User: The target is the acyl-CoA thioester hydrolase YbgC: MLFRWPVRVYYEDTDAGGVVYHARYLAFFERARTEMLRNKGINQQSLLAENLGFVVKNMTIDFIKGARLDDLLEVETEIVEIKRASLKFQQRLVDSQGNLLCGATALIACVDISKMKPKALPESIVAEFKQ

The starting nanobody, numbered sequentially along its chain, is: EVQLVESGGGLVQPGGSLRLSCAASGFPILHSASIGWVRRAPGKGEELVARLYPYTSVTSYADSVKGRFTISADISKNTAYLQMNSLRVEDTAVYYCAKLTYYDSLSRNGDDYWGQGTLVTVSS

Folding the sequences together gives this model.
Amino acid sequence: MLFRWPVRVYYEDTDAGGVVYHARYLAFFERARTEMLRNKGINQQSLLAENLGFVVKNMTIDFIKGARLDDLLEVETEIVEIKRASLKFQQRLVDSQGNLLCGATALIACVDISKMKPKALPESIVAEFKQ
Amino acid sequence: EVQLVESGGGLVQPGGSLRLSCAASGFPILHSASIGWVRRAPGKGEELVARLYPYTSVTSYADSVKGRFTISADISKNTAYLQMNSLRVEDTAVYYCAKLTYYDSLSRNGDDYWGQGTLVTVSS
């Protein structure tokens, strides 16, 4: 299911020319993934109490068109693959004119935070996203 | 300049098929947020019948056409298509190709770009 999250571009996101610095796109995408999980009732602070956390294992990103100061954008997020200890996300950053600005695929690993070793996704999380 | 030119409409009998084409210029379809087909039947409002997110190849359809219509694109020709099968009289409408924004295009919030439309008439 497609999840949408708004992003406003601020000065802190841009260089002197008012164009978003490329590293900020990763932050936009990460915040959207966090809010998608929250929307489904998955509280990451509660998972940390069970020594379960999410880390980025791999990410590919395509920079297509620069975002600019004061743009009102939207991150579109989908989970496209669920494995025993990982989730694969596809994400798009789009503007109000129907342009794709940035596309990404993120492989997120579920880990035991204390040991930083793979840990199976809780069944409740798997069930939530398979529907 | 962004332009969308539809073609392939016409008269067809119920149960028949048509393939609509949408030639895009001024932007690459691959770098659009999404491309959609919107129809307007006489006396009715606009209905988004199919949407394609070209970067991921994800598609979605209105319940009224699901299983009968297929949206696709040929990136090398910068052209989107709507394959319409098992056509019904109620599919009679003007069909528009649209470069959609993240706003609901049917709420008139964004800078959607629409073609001129192509008429599809399903009639005995």

Advisor: Every structure and outcome here is a computed prediction, not a measurement.

User: In the binder's CDR3, T101 rests against target S96 and Q97, and Y113 grazes Q97. Would the nanobody bind better or worse after T101S and Y113N together?

Advisor: Better, by prediction, so both mutations carry forward. S101 only brushes target S96 and G98, and N113 has no lasting contact. The contacts don't explain the gain, and neither mutation can take the credit alone.

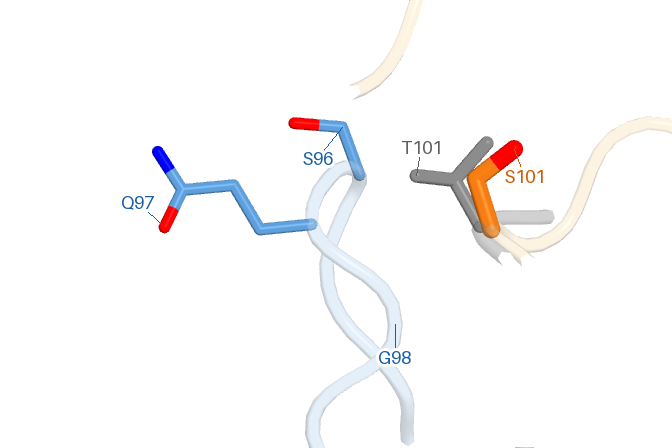
T101S beside target S96, Q97 and G98, with the old side chain gray, the new one orange and target residues blue. Only one of the repeated predictions is pictured each time, with dashes for its possible hydrogen bonds; the description keeps to bonds found in a majority of the models.

User: Binder Y102 hydrogen-bonds to target R4 and the L72 backbone, and lies against L73, E74, V94, D95 and S96. Binder D104 forms a salt bridge with R4. Does Y102N with D104G leave binding intact?

Advisor: No, it severely impairs predicted binding. The mutant has no reliable placement on the target. Losing both a broad aromatic contact and a charge pair probably explains this, though their shares can't be separated.

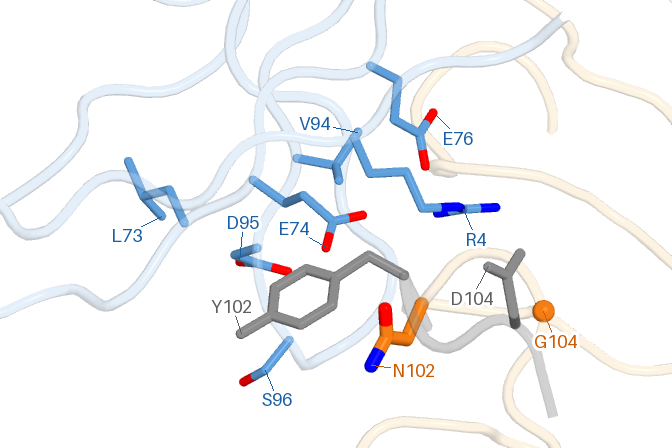
Y102N and D104G, overlaid on the earlier pose, near target R4, L73, E74 and V94.

User: Does Y102G alone, removing that same ring but keeping D104, weaken or strengthen the association?

Advisor: It weakens the predicted association greatly, and no convincing complex emerges. Glycine has nothing to lay across the target's strands and may also loosen CDR3.

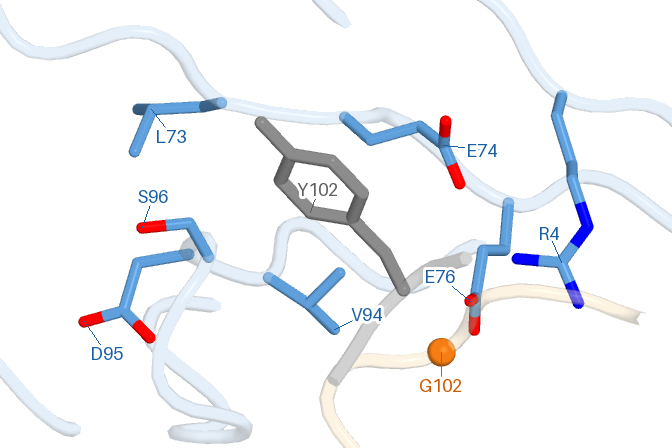
Y102G, overlaid on the earlier pose, near target R4, E74 and V94.

User: In CDR1, S32 lightly touches target G98 and L100. If the best design so far acquires S32D, which way would binding move?

Advisor: Sharply downward, the prediction says. The mutant's position is uncertain, but a carboxylate may be costly beside a leucine and a loop backbone, where it could lose water without gaining a positive partner.

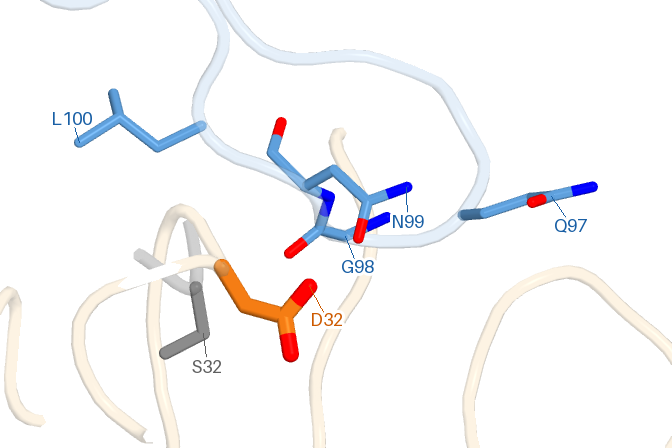
S32D, overlaid on the earlier pose, beside target Q97, G98, N99 and L100.

User: Binder S101 skims target S96 and G98. Is the S101A mutant a weaker or stronger partner?

Advisor: Weaker, it appears from the prediction, so serine stays. A101 sits against target S96 and Q97, as threonine did, so closer contact here is no assurance of improvement. A side chain both small and polar may suit this polar loop best.

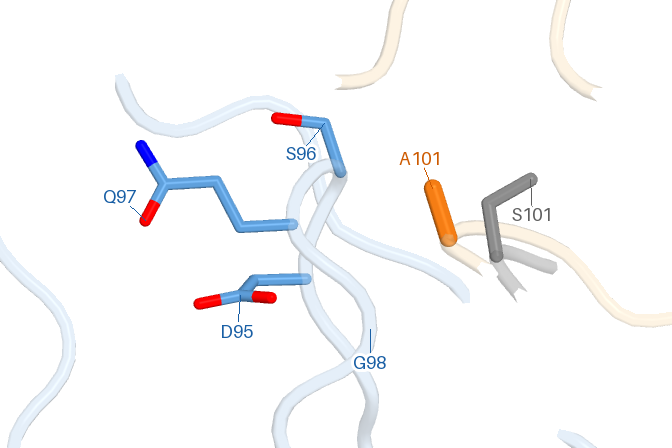
S101A beside target D95, S96, Q97 and G98.

User: Would the nanobody bind better or worse after Y102T, which replaces the ring lying on target L73, E74 and V94 through S96?

Advisor: Worse, as modelled. T102 keeps only a glancing contact with target R4. Threonine has a hydroxyl too, but seems too short to cover the patch or reach the L72 backbone.

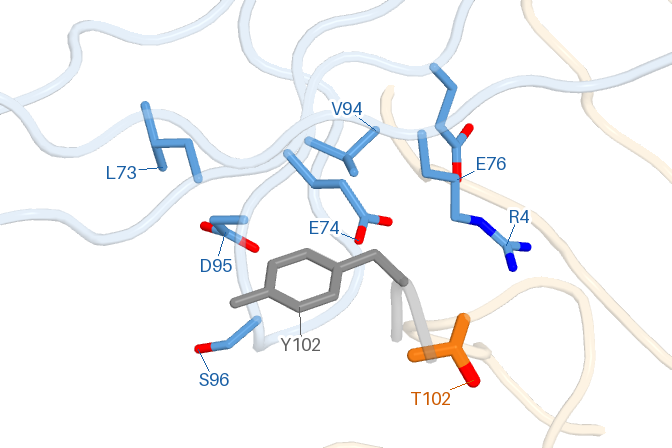
Y102T among target R4, L73, E74, V94 and S96.

User: In CDR2, Y55 hydrogen-bonds to target D62 and nestles against R92, L100 and G103. Does Y55L leave binding intact?

Advisor: No, predicted binding is badly impaired, with no trustworthy bound arrangement. Leucine is hydrophobic but has neither a flat ring nor a hydroxyl for D62, and the site probably depends on one or both.

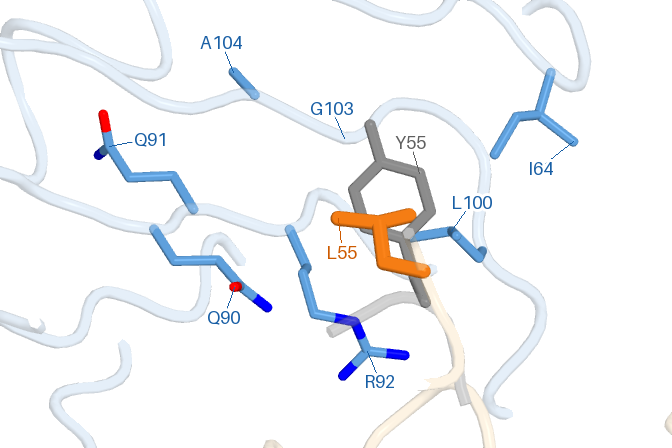
Y55L among target I64, R92, L100 and G103.

User: In CDR1, H31 leans on target I64, and its backbone hydrogen-bonds to that of target L100. Does H31L weaken or strengthen the association?

Advisor: It weakens the computed association greatly, and the binder can't be placed with confidence. Leucine could in principle keep the backbone bond and suit I64, so histidine's flat shape or polarity may matter.

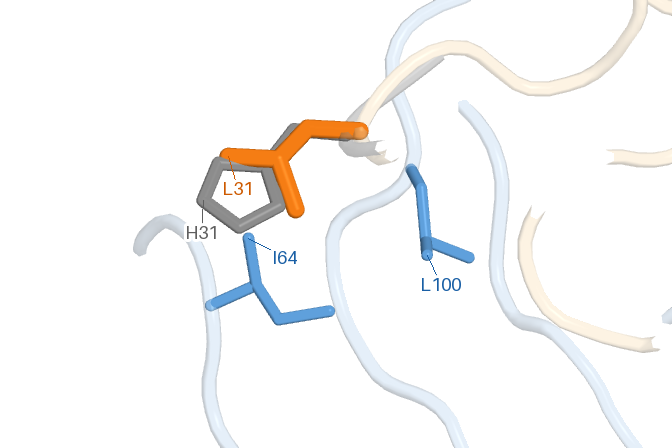
H31L beside target I64 and L100.

User: In CDR3, D111 rests on target Q97. If the best design so far acquires D111N, which way would binding move?

Advisor: Upward, by prediction, and this mutant becomes the best design so far. N111 lies against target S96. A neutral amide of about the same size may be easier than a charge to bring against these uncharged polar residues.

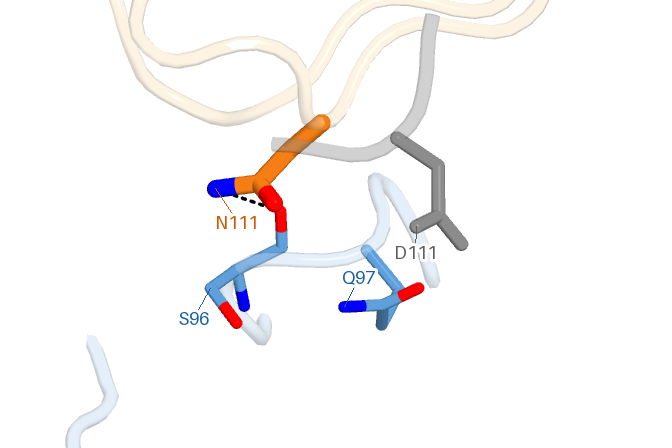
D111N beside target S96 and Q97.

User: In CDR2, V58 touches target E78. Is the V58S mutant a weaker or stronger partner?

Advisor: Stronger, according to the prediction, so V58S is kept too. S58 hydrogen-bonds to E78. The carboxylate probably prefers a hydroxyl donor to valine's methyl groups, which offer nothing to replace the water they displace.

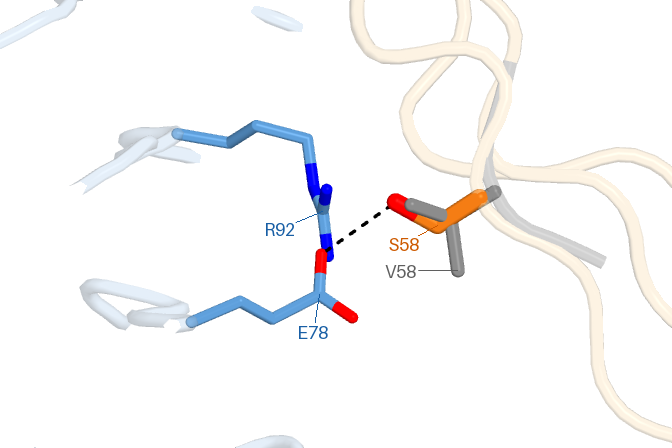
V58S beside target E78 and R92.

User: Would the nanobody bind better or worse after S58M, replacing the serine now bonded to target E78?

Advisor: Far worse, as computed, with no dependable docking. Methionine can't donate that hydrogen bond. Valine can't either, yet it allows a modelled complex, so methionine's extra length may also crowd the site.

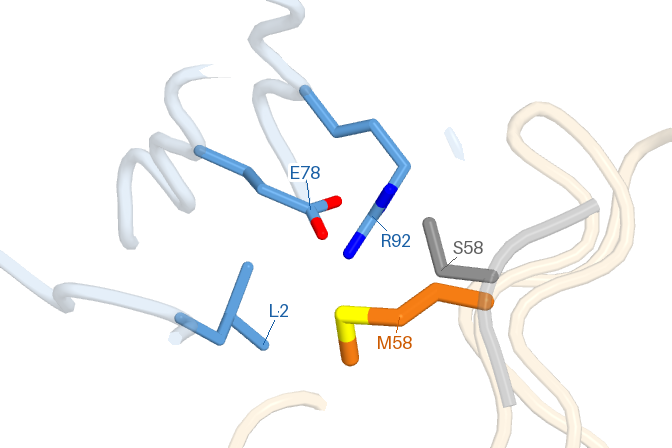
S58M near target L2, E78 and R92.

User: Does H31R, replacing the binder histidine that meets target I64 and L100, leave binding intact?

Advisor: No, it is expected to impair binding severely, and the bound position is unresolved. Arginine brings a long, charged chain to hydrophobic neighbors. Since leucine also fares badly, the compact ring seems to matter more than polarity or hydrophobicity alone.

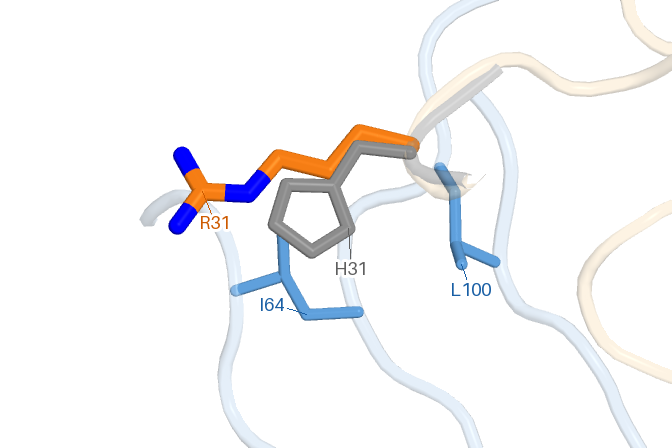
H31R, overlaid on the earlier pose, beside target I64 and L100.

User: Binder Y102 still spans target L73, E74 and V94 through S96. Does Y102N on its own weaken or strengthen the association?

Advisor: It weakens it in the prediction. N102 contacts only target V94, so the short amide apparently can't stand in for the ring. The drop is milder than when paired with D104G, but the binder has since gained D111N and V58S, so the difference can't be assigned to D104.

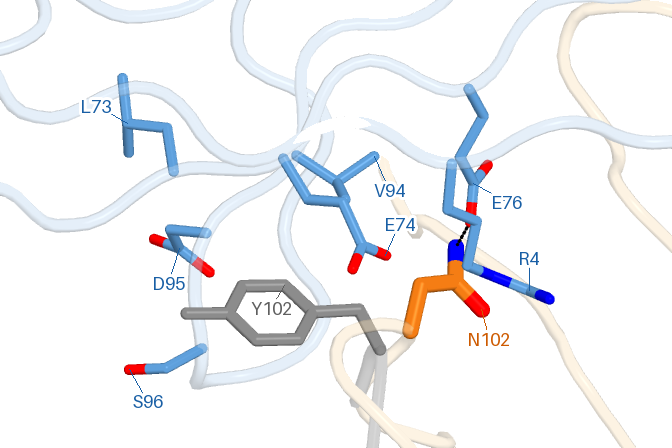
Y102N among target R4, E74, V94 and S96.

User: Binder Y55 now touches target I64 as well as D62, R92, L100 and G103. If the best design so far acquires Y55V, which way would binding move?

Advisor: Steeply downward, as modelled, leaving no credible placement. Short, branched valine probably can neither fill the ring's space nor reach toward D62.

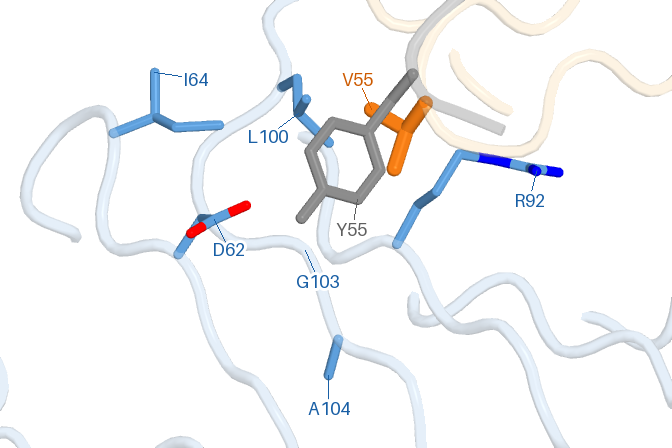
Y55V, overlaid on the earlier pose, among target D62, I64, R92 and L100.

User: Y55S puts a serine where that tyrosine bonds to target D62. Is this mutant a weaker or stronger partner?

Advisor: Much weaker, the prediction indicates, again without a well-defined complex. Serine's hydroxyl likely falls short of D62. Together with leucine and valine, it suggests that neither a hydroxyl nor a hydrophobic side chain is enough by itself.

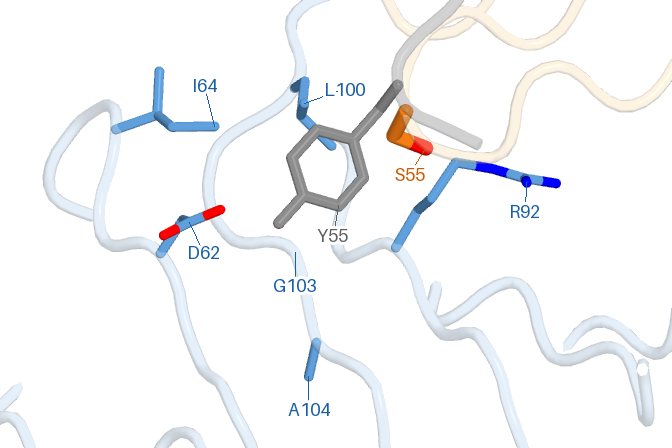
Y55S, overlaid on the earlier pose, among target D62, I64, R92 and L100.

User: With N111 and S58 in place, would the nanobody bind better or worse after Y102G strips the ring from target L73, E74 and V94 through S96?

Advisor: Worse, by prediction, so tyrosine stays. G102 makes only faint contact with target R4, E74, E76, V94, D95 and G98. The loss is smaller than for the earlier Y102G mutant, perhaps because the improved interface elsewhere holds the binder in position.

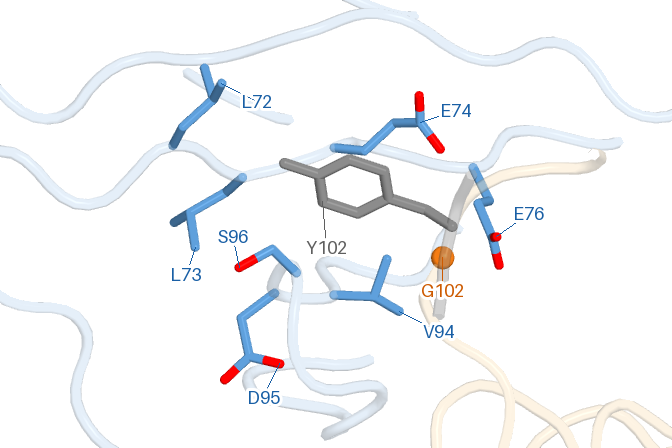
Y102G among target L72, L73, E74, E76, V94 and D95.

User: Which design is best overall?

Advisor: The one carrying V58S, T101S, D111N and Y113N, which ranks far above the start and has a confidently predicted interface: EVQLVESGGGLVQPGGSLRLSCAASGFPILHSASIGWVRRAPGKGEELVARLYPYTSSTSYADSVKGRFTISADISKNTAYLQMNSLRVEDTAVYYCAKLSYYDSLSRNGNDNWGQGTLVTVSS

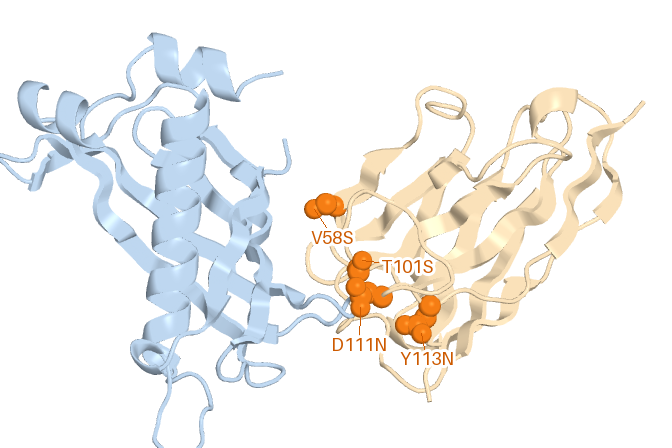
The whole final complex, with the target pale blue, the binder pale orange and the side chains that differ from the start as orange spheres.

User: What does this target want from a binder?

Advisor: The predictions favor three rings on the binder: Y55, reaching target D62 among I64, R92 and L100; Y102, covering target L73, E74 and V94 through S96; and H31, against target I64. Every replacement tried at these positions ranks lower, though none is aromatic.

Around them, the predictions favor small, neutral, polar side chains: S58 for target E78, N111 for target S96 and, in the final model, a hydrogen bond to Q97, and serine over alanine at binder position 101.

Other modelled contacts are never varied alone. Binder A33 pairs its backbone with target G98, Y53 and T56 meet target R92, K99 bonds to target Q97 and N99, and D104 forms a salt bridge with target R4.

The predictions argue against trading away the rings, placing aspartate at binder position 32 or 111, or setting a hydrophobic side chain, especially a long one, opposite target E78.